Scientist: The target is a bacterial tautomerase cis-CaaD-like domain-containing protein: MIEFLCTVQEGCIPENMREELESAIEKTSISILGSAKGPFSISWTEIPRDFGFRGGKPTTTSHVRGQIPDGCDSETRERLMKEIGARWYDITGQTEDELIVAARDEGWKGNTITSS

The starting antibody Fv, numbered sequentially along each chain, is: VH: EVQLLESGGGLVQPGGSLRLSCAASGFTFSSFVMSWVRQAPGKGLEWVSSIYTADGETYYADSVKGRFTISRDNSKNTLYLQMNSLRAEDTAVYYCARDNRGIPRDPTRDPVWGQGTTVTVSS VL: QAVLTQPASLSASPGASASLTCTLRSGLSVGDYYIYWYQQKPGSPPQYLLRYYTDSYKQQGSGVPSRFSGSKDASANAGILLISGLQSEDEADYYCMIDNNYESVFGGGTKLTVL

The predicted pose of the binder on its target:
């Protein structure tokens, strides 16, 4: 299962850009992770104008948060995030100052560890 | 100052080939999507092709797909258009354009067009 | 059906306003796009004027007078370029453009005459 959640400022990213972004993220994920990694999905959430601030000001920052299958090494993960970032930039013009890309393993649960 | 200078236009017979060049200066060439747009005599603007910065992905208008190839050399700050199997309907002024799609940021990133180079395809 | 439709010509008096329309075809919604506007004078390449998505996400090109502005008419499915206080130098061809599926699409252009 490869899942991405794109969180953007309300009214910031036009629908036609979202279609292009979905295609770009899917293509990049297949190219880097392989099509055999299971179903692919992308969902969108908007931050209302009054809810999204960066440094005390309204923001256009976008967050692309991926959940990918376990076992991805750090070099592959980094390449995935960099390529998604580059394609996002090509489509939206958002640079590293306004884009956060993350990809975590499916089994990641923060730093919660159950002692035995 | 941002500048784009096209060259390589000329007179060619149908079925011939030409290679257009666009020399770029005044900006970080590798950071921009670059495009070719053409204008036939007395006609409007027609997008021809674009080349993106990520992975160098290329896109073409249906009217030129399979005949034209866009490319870039970031070390020379140069955009190219290889035009093969030329037809009379390819006759136009060809403009090199620095594309800036997406959310507005600042005017230093605005779209910029060159002066164009003329291609005439005539038997 | 063309993706973007513009009237071929429009005339207006000096000092008046001109409203140039760019209508998207059925199946596309103007609310989904940045609408780009370009001015082209005879013998010159096109010049970027502005782009408009919403009042919160718009941008005026460098050196473009404030009397040029963008908007949308959702009921007509159209982008609008408004030129107020028309001057003789505003006589030109005006093109709208959208980016759609990695491709740029231009309208057919409107020749504005200032009489």
């Amino acid at each position: 299962m490869i899942e991405f959640l794109c969180t953007v400022q309300e009214g910031c990213i036009p629908e036609n850009m979202r279609e292009e972004l979905e295609s770009a993220i899917e293509k990049t994920s297949i190219s880097i992770l392989g099509s055999a990694k299971g179903p692919f999905s992308i969902s969108w959430t908007e931050i209302p104008r009054d809810f999204g601030f960066r440094g005390g000001k309204p923001t256009t920052t976008s967050h692309v948060r991926g959940q990918i299958p376990d076992g991805c090494d750090s070099e592959t993960r980094e390449r995935l995030m960099k390529e998604i970032g580059a394609r996002w930039y090509d489509i939206t013009g958002q640079t590293e100052d306004e884009l956060i890309v993350a990809a975590r393993d499916e089994g990641w649960k923060g730093n919660t560890i159950t002692s035995s | 100052e941002v500048q784009l200078l096209e060259s390589g236009g000329g007179l060619v017979q149908p079925g011939g080939s030409l290679r257009l060049s666009c020399a770029a200066s005044g900006f970080t060439f590798s950071s921009f999507v670059m495009s070719w747009v053409r204008q036939a005599p007395g006609k409007g603007l027609e997008w021809v092709s674009s080349i993106y910065t990520a992975d160098g992905e290329t896109y073409y208008a249906d009217s030129v797909k399979g005949r034209f190839t866009i490319s870039r050399d970031n070390s020379k700050n140069t955009l190219y258009l290889q035009m093969n199997s030329l037809r009379a309907e390819d006759t136009a002024v060809y403009y090199c354009a620095r594309d800036n799609r997406g959310i507005p940021r600042d005017p230093t990133r605005d779209p910029v067009w060159g002066q164009g180079t003329t291609v005439t395809v005539s038997s | 059906q063309a993706v973007l439709t513009q009237p071929a010509s429009l005339s207006a008096s000096p000092g008046a306003s001109a409203s140039l329309t760019c209508t998207l075809r059925s199946g596309l919604s103007v609310g989904d796009y940045y609408i780009y506007w370009y001015q082209q004078k005879p013998g010159s390449p096109p010049q970027y004027l502005l782009r408009y998505y919403t009042d919160s996400y718009k941008q005026q090109g460098s050196g473009v007078p404030s009397r040029f502005s963008g908007s949308k008419d959702a009921s007509a499915n159209a982008g609008i370029l408004l030129i107020s206080g028309l001057q003789s130098e505003d006589e030109a061809d005006y093109y709208c453009m959208i980016d759609n599926n990695y491709e740029s699409v231009f309208g057919g252009g409107t020749k504005l005459t200032v009489l």

Colleague: All structures and outcomes here are computed predictions, with no experimental check.

Scientist: What happens in the first round, with VH G102→D?

Colleague: It is predicted to be strongly deleterious. The glycine grazes target M17, I91 and T92, and with aspartate the antibody cannot be placed confidently. A charged side chain probably fits poorly in this close, partly hydrophobic spot.

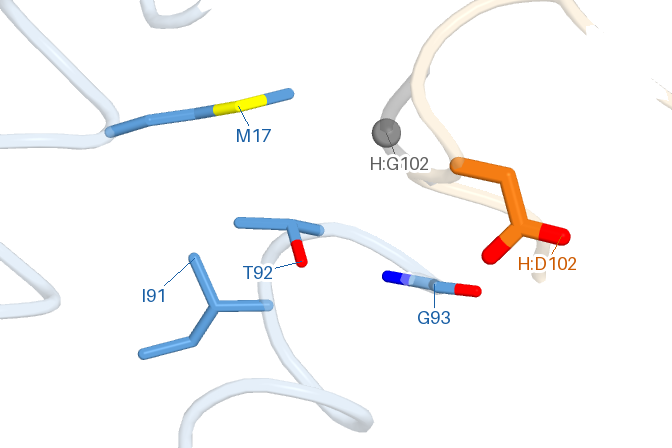
VH G102→D, with the old residue gray, the new one orange, and target M17, I91, T92 and G93 blue. Each close-up shows one of several predicted models, with close polar atoms joined by dashes; the text goes by what most predictions agree on, which may be fewer bonds.

Scientist: What about VL Y33→N?

Colleague: That is predicted to be neutral. The tyrosine rests against target N16, while asparagine hydrogen-bonds to it. One contact seems to compensate for the other, and the working design keeps tyrosine.

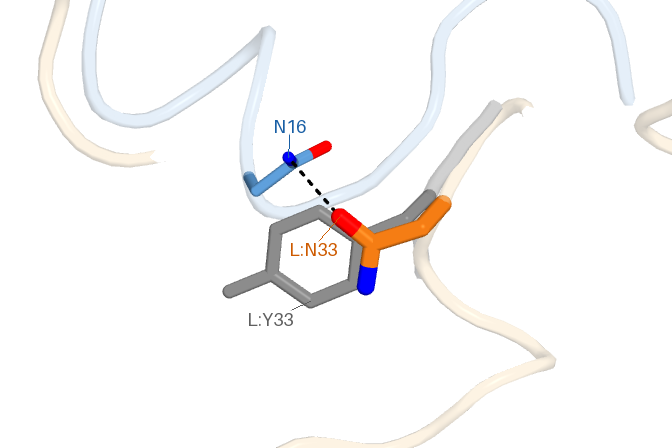
VL Y33→N beside target N16.

Scientist: And VL Y57→Q?

Colleague: There is no predicted gain or loss, so tyrosine stays. Its ring lies against target G11 and C12, whereas glutamine keeps only C12. Meanwhile VH R105 gains a backbone hydrogen bond and packing at target G93 but stops packing against E98. These shifts may cancel out.

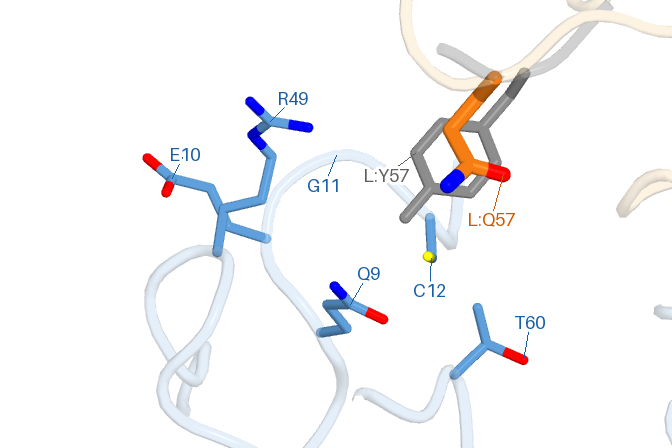
VL Y57→Q near target G11, C12 and R49.

Scientist: How does VL E103→K fare?

Colleague: It brings a predicted gain and enters the working design. Neither residue contacts the target steadily, and VH R105 loses its packing against target E98, so the contacts don't explain the result. The charge reversal might suit this acidic target at longer range.

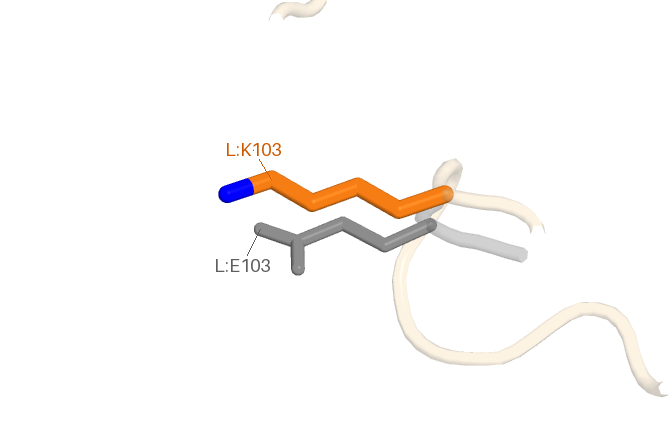
VL E103→K, with no target residue close enough to draw.

Scientist: What does VH T53→R do?

Colleague: It causes a large predicted loss. Threonine nestles against target D90 and hydrogen-bonds to it through both backbone and side chain. With arginine, no reliable binding arrangement emerges. Although its charge complements aspartate, it is probably too long to replace a small hydroxyl-bearing residue here.

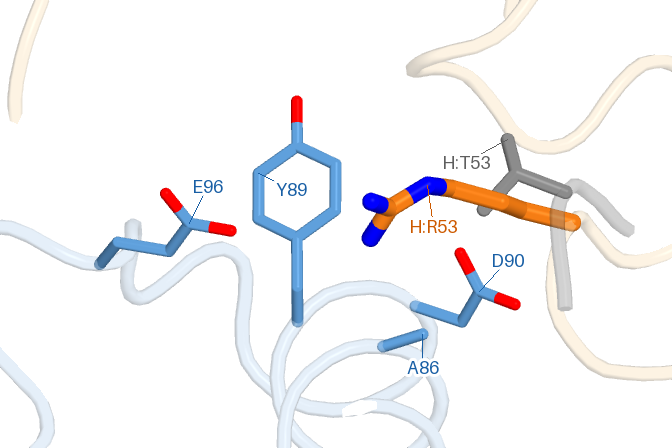
VH T53→R near target A86, Y89, D90 and E96.

Scientist: And the swap VH D55→E?

Colleague: The prediction is neutral, and aspartate stays. It forms a salt bridge with target R87 while sitting near the like-charged E83. The longer glutamate loses that bridge and lies against E83, suggesting the bridge is dispensable.

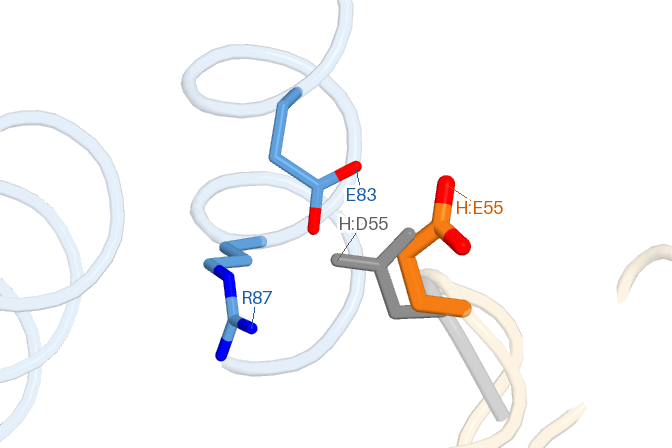
VH D55→E beside target E83 and R87.

Scientist: What comes of VL Y102→F?

Colleague: It is predicted to be beneficial and is carried forward. Removing the hydroxyl costs a hydrogen bond to the backbone of target E20, but the residue's own backbone still bonds to E20. The ring keeps its packing against target E20 and I91 and adds S23, so a less polar ring may settle better there.

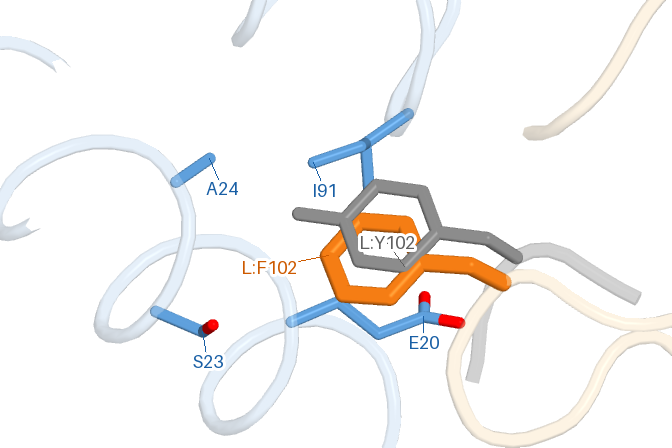
VL Y102→F among target E20, S23, A24 and I91.

Scientist: How about VH R109→M?

Colleague: This round is predicted to be neutral. Arginine hydrogen-bonds to target Y89, while methionine only brushes it, so that bond appears to contribute little. Arginine remains.

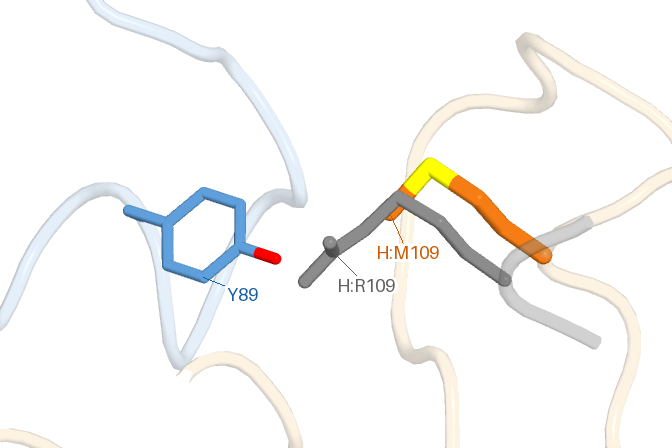
VH R109→M beside target Y89.

Scientist: And VH R109→L?

Colleague: Also neutral in the prediction, and not adopted. Leucine gives up the hydrogen bond to target Y89 and makes no lasting contact, which suggests a tolerant position.

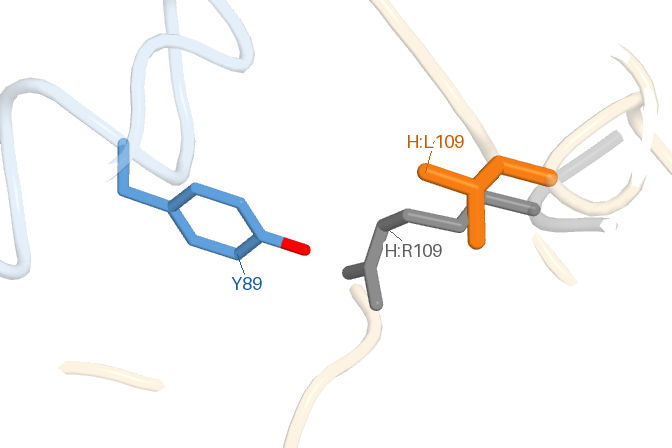
VH R109→L beside target Y89.

Scientist: What happens with VH R101→V?

Colleague: The predicted loss is large. Arginine forms a salt bridge with target E20 and leans on I91. Short, uncharged valine merely skims target D90 and I91, and the bridge from VH D55 to target R87 also disappears. The missing charge, the shorter reach or both could be responsible.

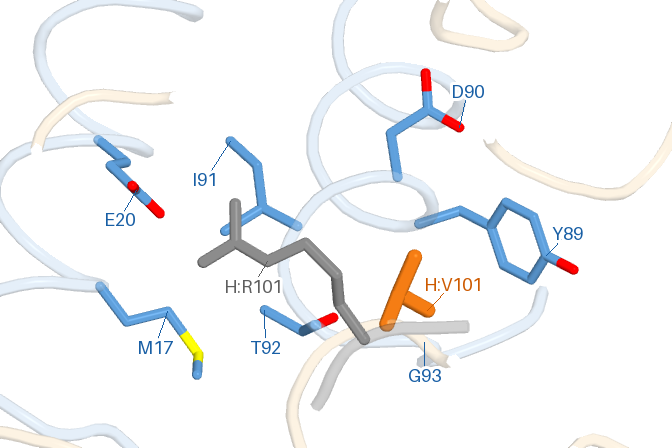
VH R101→V near target E20, D90 and I91.

Scientist: And VH R101→M?

Colleague: That too is predicted to be strongly deleterious, so arginine stays. Methionine makes only glancing contact with target D90 through G93, and the same salt bridges vanish. Since a longer hydrophobic side chain also fails, the positive charge facing target E20 probably matters.

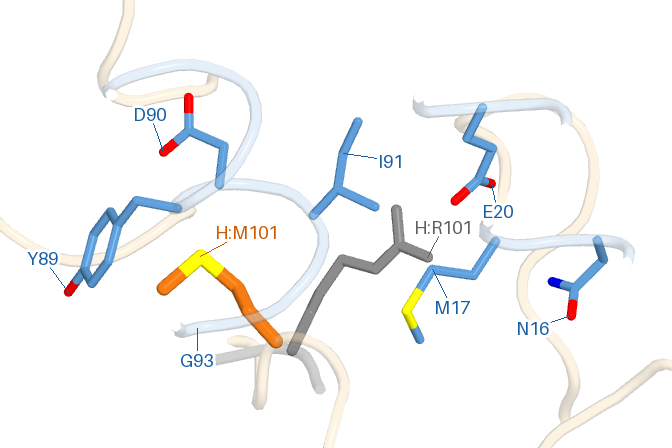
VH R101→M near target E20, D90, I91 and G93.

Scientist: What does VL S56→T change?

Colleague: It is predicted to be neutral, and serine is retained. Threonine, with its extra methyl group, turns a faint contact with target R49 into packing, while VH D55 loses its bridge to target R87. Losing that bridge is therefore unlikely to explain the VH R101 results alone.

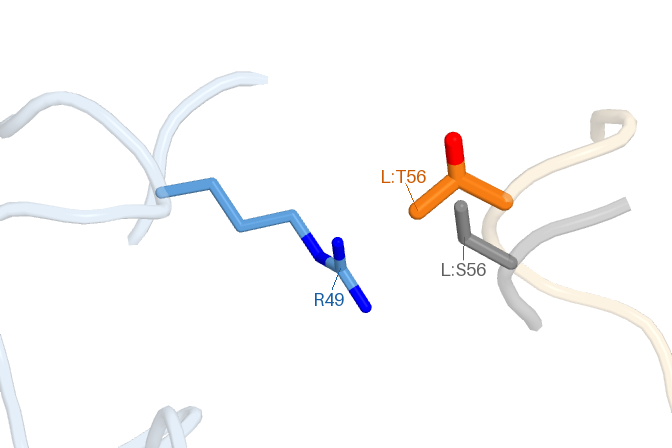
VL S56→T beside target R49.

Scientist: How does VH T108→G turn out?

Colleague: No change is predicted, and the working design keeps threonine. Neither residue engages the target consistently, so removing the side chain apparently costs little.

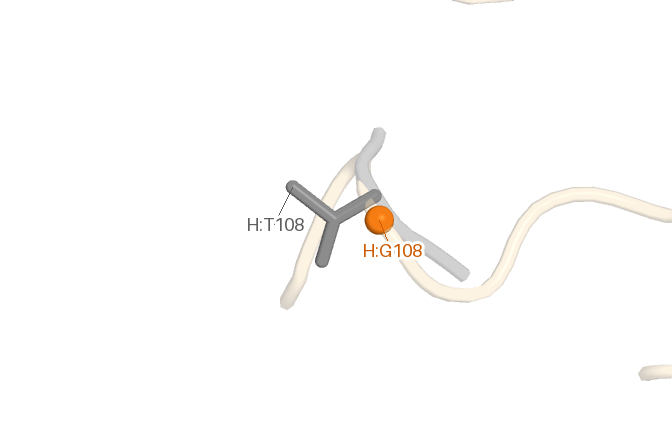
VH T108→G, with no target residue close enough to draw.

Scientist: What about VL Y53→N?

Colleague: That swap is a predicted gain and joins the working design. Asparagine preserves tyrosine's packing against target P14 and adds a hydrogen bond to the backbone of G11. Other hydrogen bonds appear too: VL Y34 to the backbone of target C12, the VL S56 backbone to target R49, and one between the backbones of VL D32 and target N16. The smaller amide may let the VL loops sit more snugly.

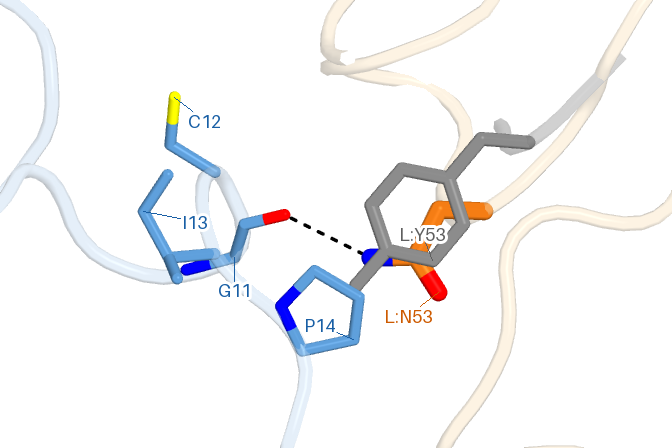
VL Y53→N beside target G11, C12, I13 and P14.

Scientist: And VL D99→N?

Colleague: It is predicted to be neutral, so aspartate stays. Both residues hydrogen-bond to target N16 through their backbone, which needs no side-chain charge. VL S56 loses its bond to target R49, and VH R101 loses its hydrogen bond and packing with target I91. That again points to the bridge with target E20 as the arginine's main contribution.

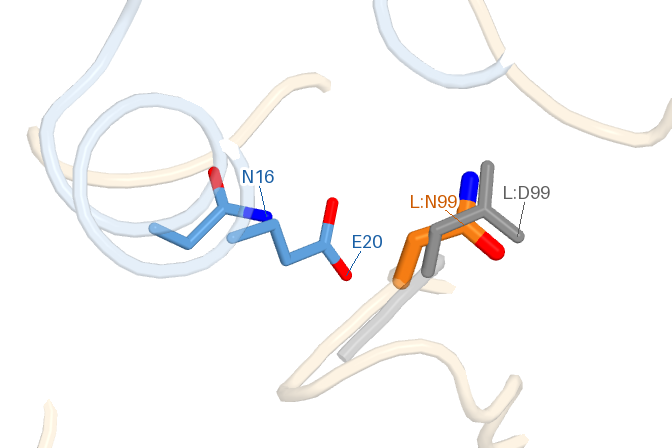
VL D99→N near target N16 and E20.

Scientist: What does VH R109→M do in the current working design?

Colleague: Once more the prediction is neutral, and arginine is kept. Its hydrogen bond and packing with target Y89 give way to a light touch, at no evident cost.

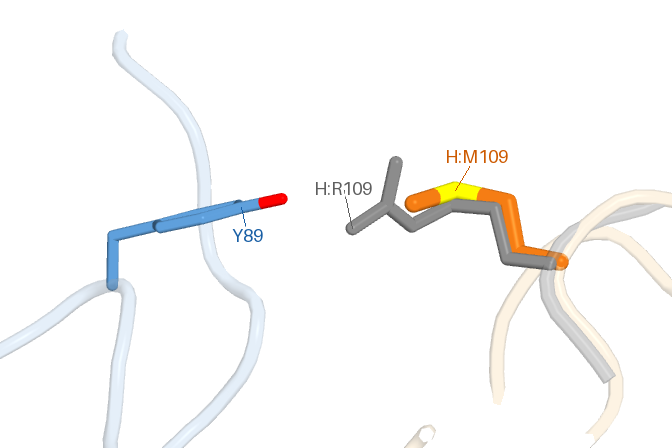
VH R109→M next to target Y89.

Scientist: Which design is best overall?

Colleague: The one carrying VL Y53→N, Y102→F and E103→K, which together give a large predicted gain over the start and a confidently modelled interface: VH: EVQLLESGGGLVQPGGSLRLSCAASGFTFSSFVMSWVRQAPGKGLEWVSSIYTADGETYYADSVKGRFTISRDNSKNTLYLQMNSLRAEDTAVYYCARDNRGIPRDPTRDPVWGQGTTVTVSS VL: QAVLTQPASLSASPGASASLTCTLRSGLSVGDYYIYWYQQKPGSPPQYLLRYNTDSYKQQGSGVPSRFSGSKDASANAGILLISGLQSEDEADYYCMIDNNFKSVFGGGTKLTVL

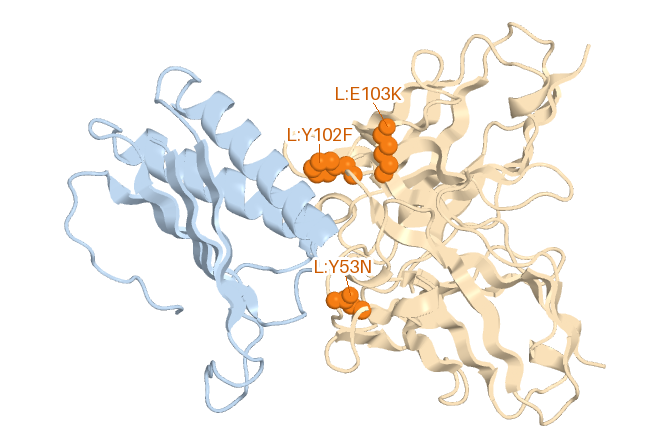
The final complex, with the target pale blue, the binder pale orange and the changed side chains as orange spheres.

Scientist: So what does this target want from a binder?

Colleague: In VH, the predictions favor a small hydrogen-bonding threonine at 53 against target D90, arginine at 101 to pair with target E20, and glycine at 102 beside target M17, I91 and T92. VH Y52 and A54 also contact target D90, and VH I103 and R105 reach target Q94 and E98 respectively, though no swap tests them.

In VL, they favor a compact amide at 53 for the backbone of target G11, a nonpolar ring at 102 against target E20, S23 and I91, and lysine over glutamate at 103. VH 55, 108 and 109 and VL 33, 56, 57 and 99 tolerate the swaps tried, without predicted benefit. The changes to avoid are a long arginine at VH 53, an acidic side chain at VH 102, and hydrophobic replacements for VH R101.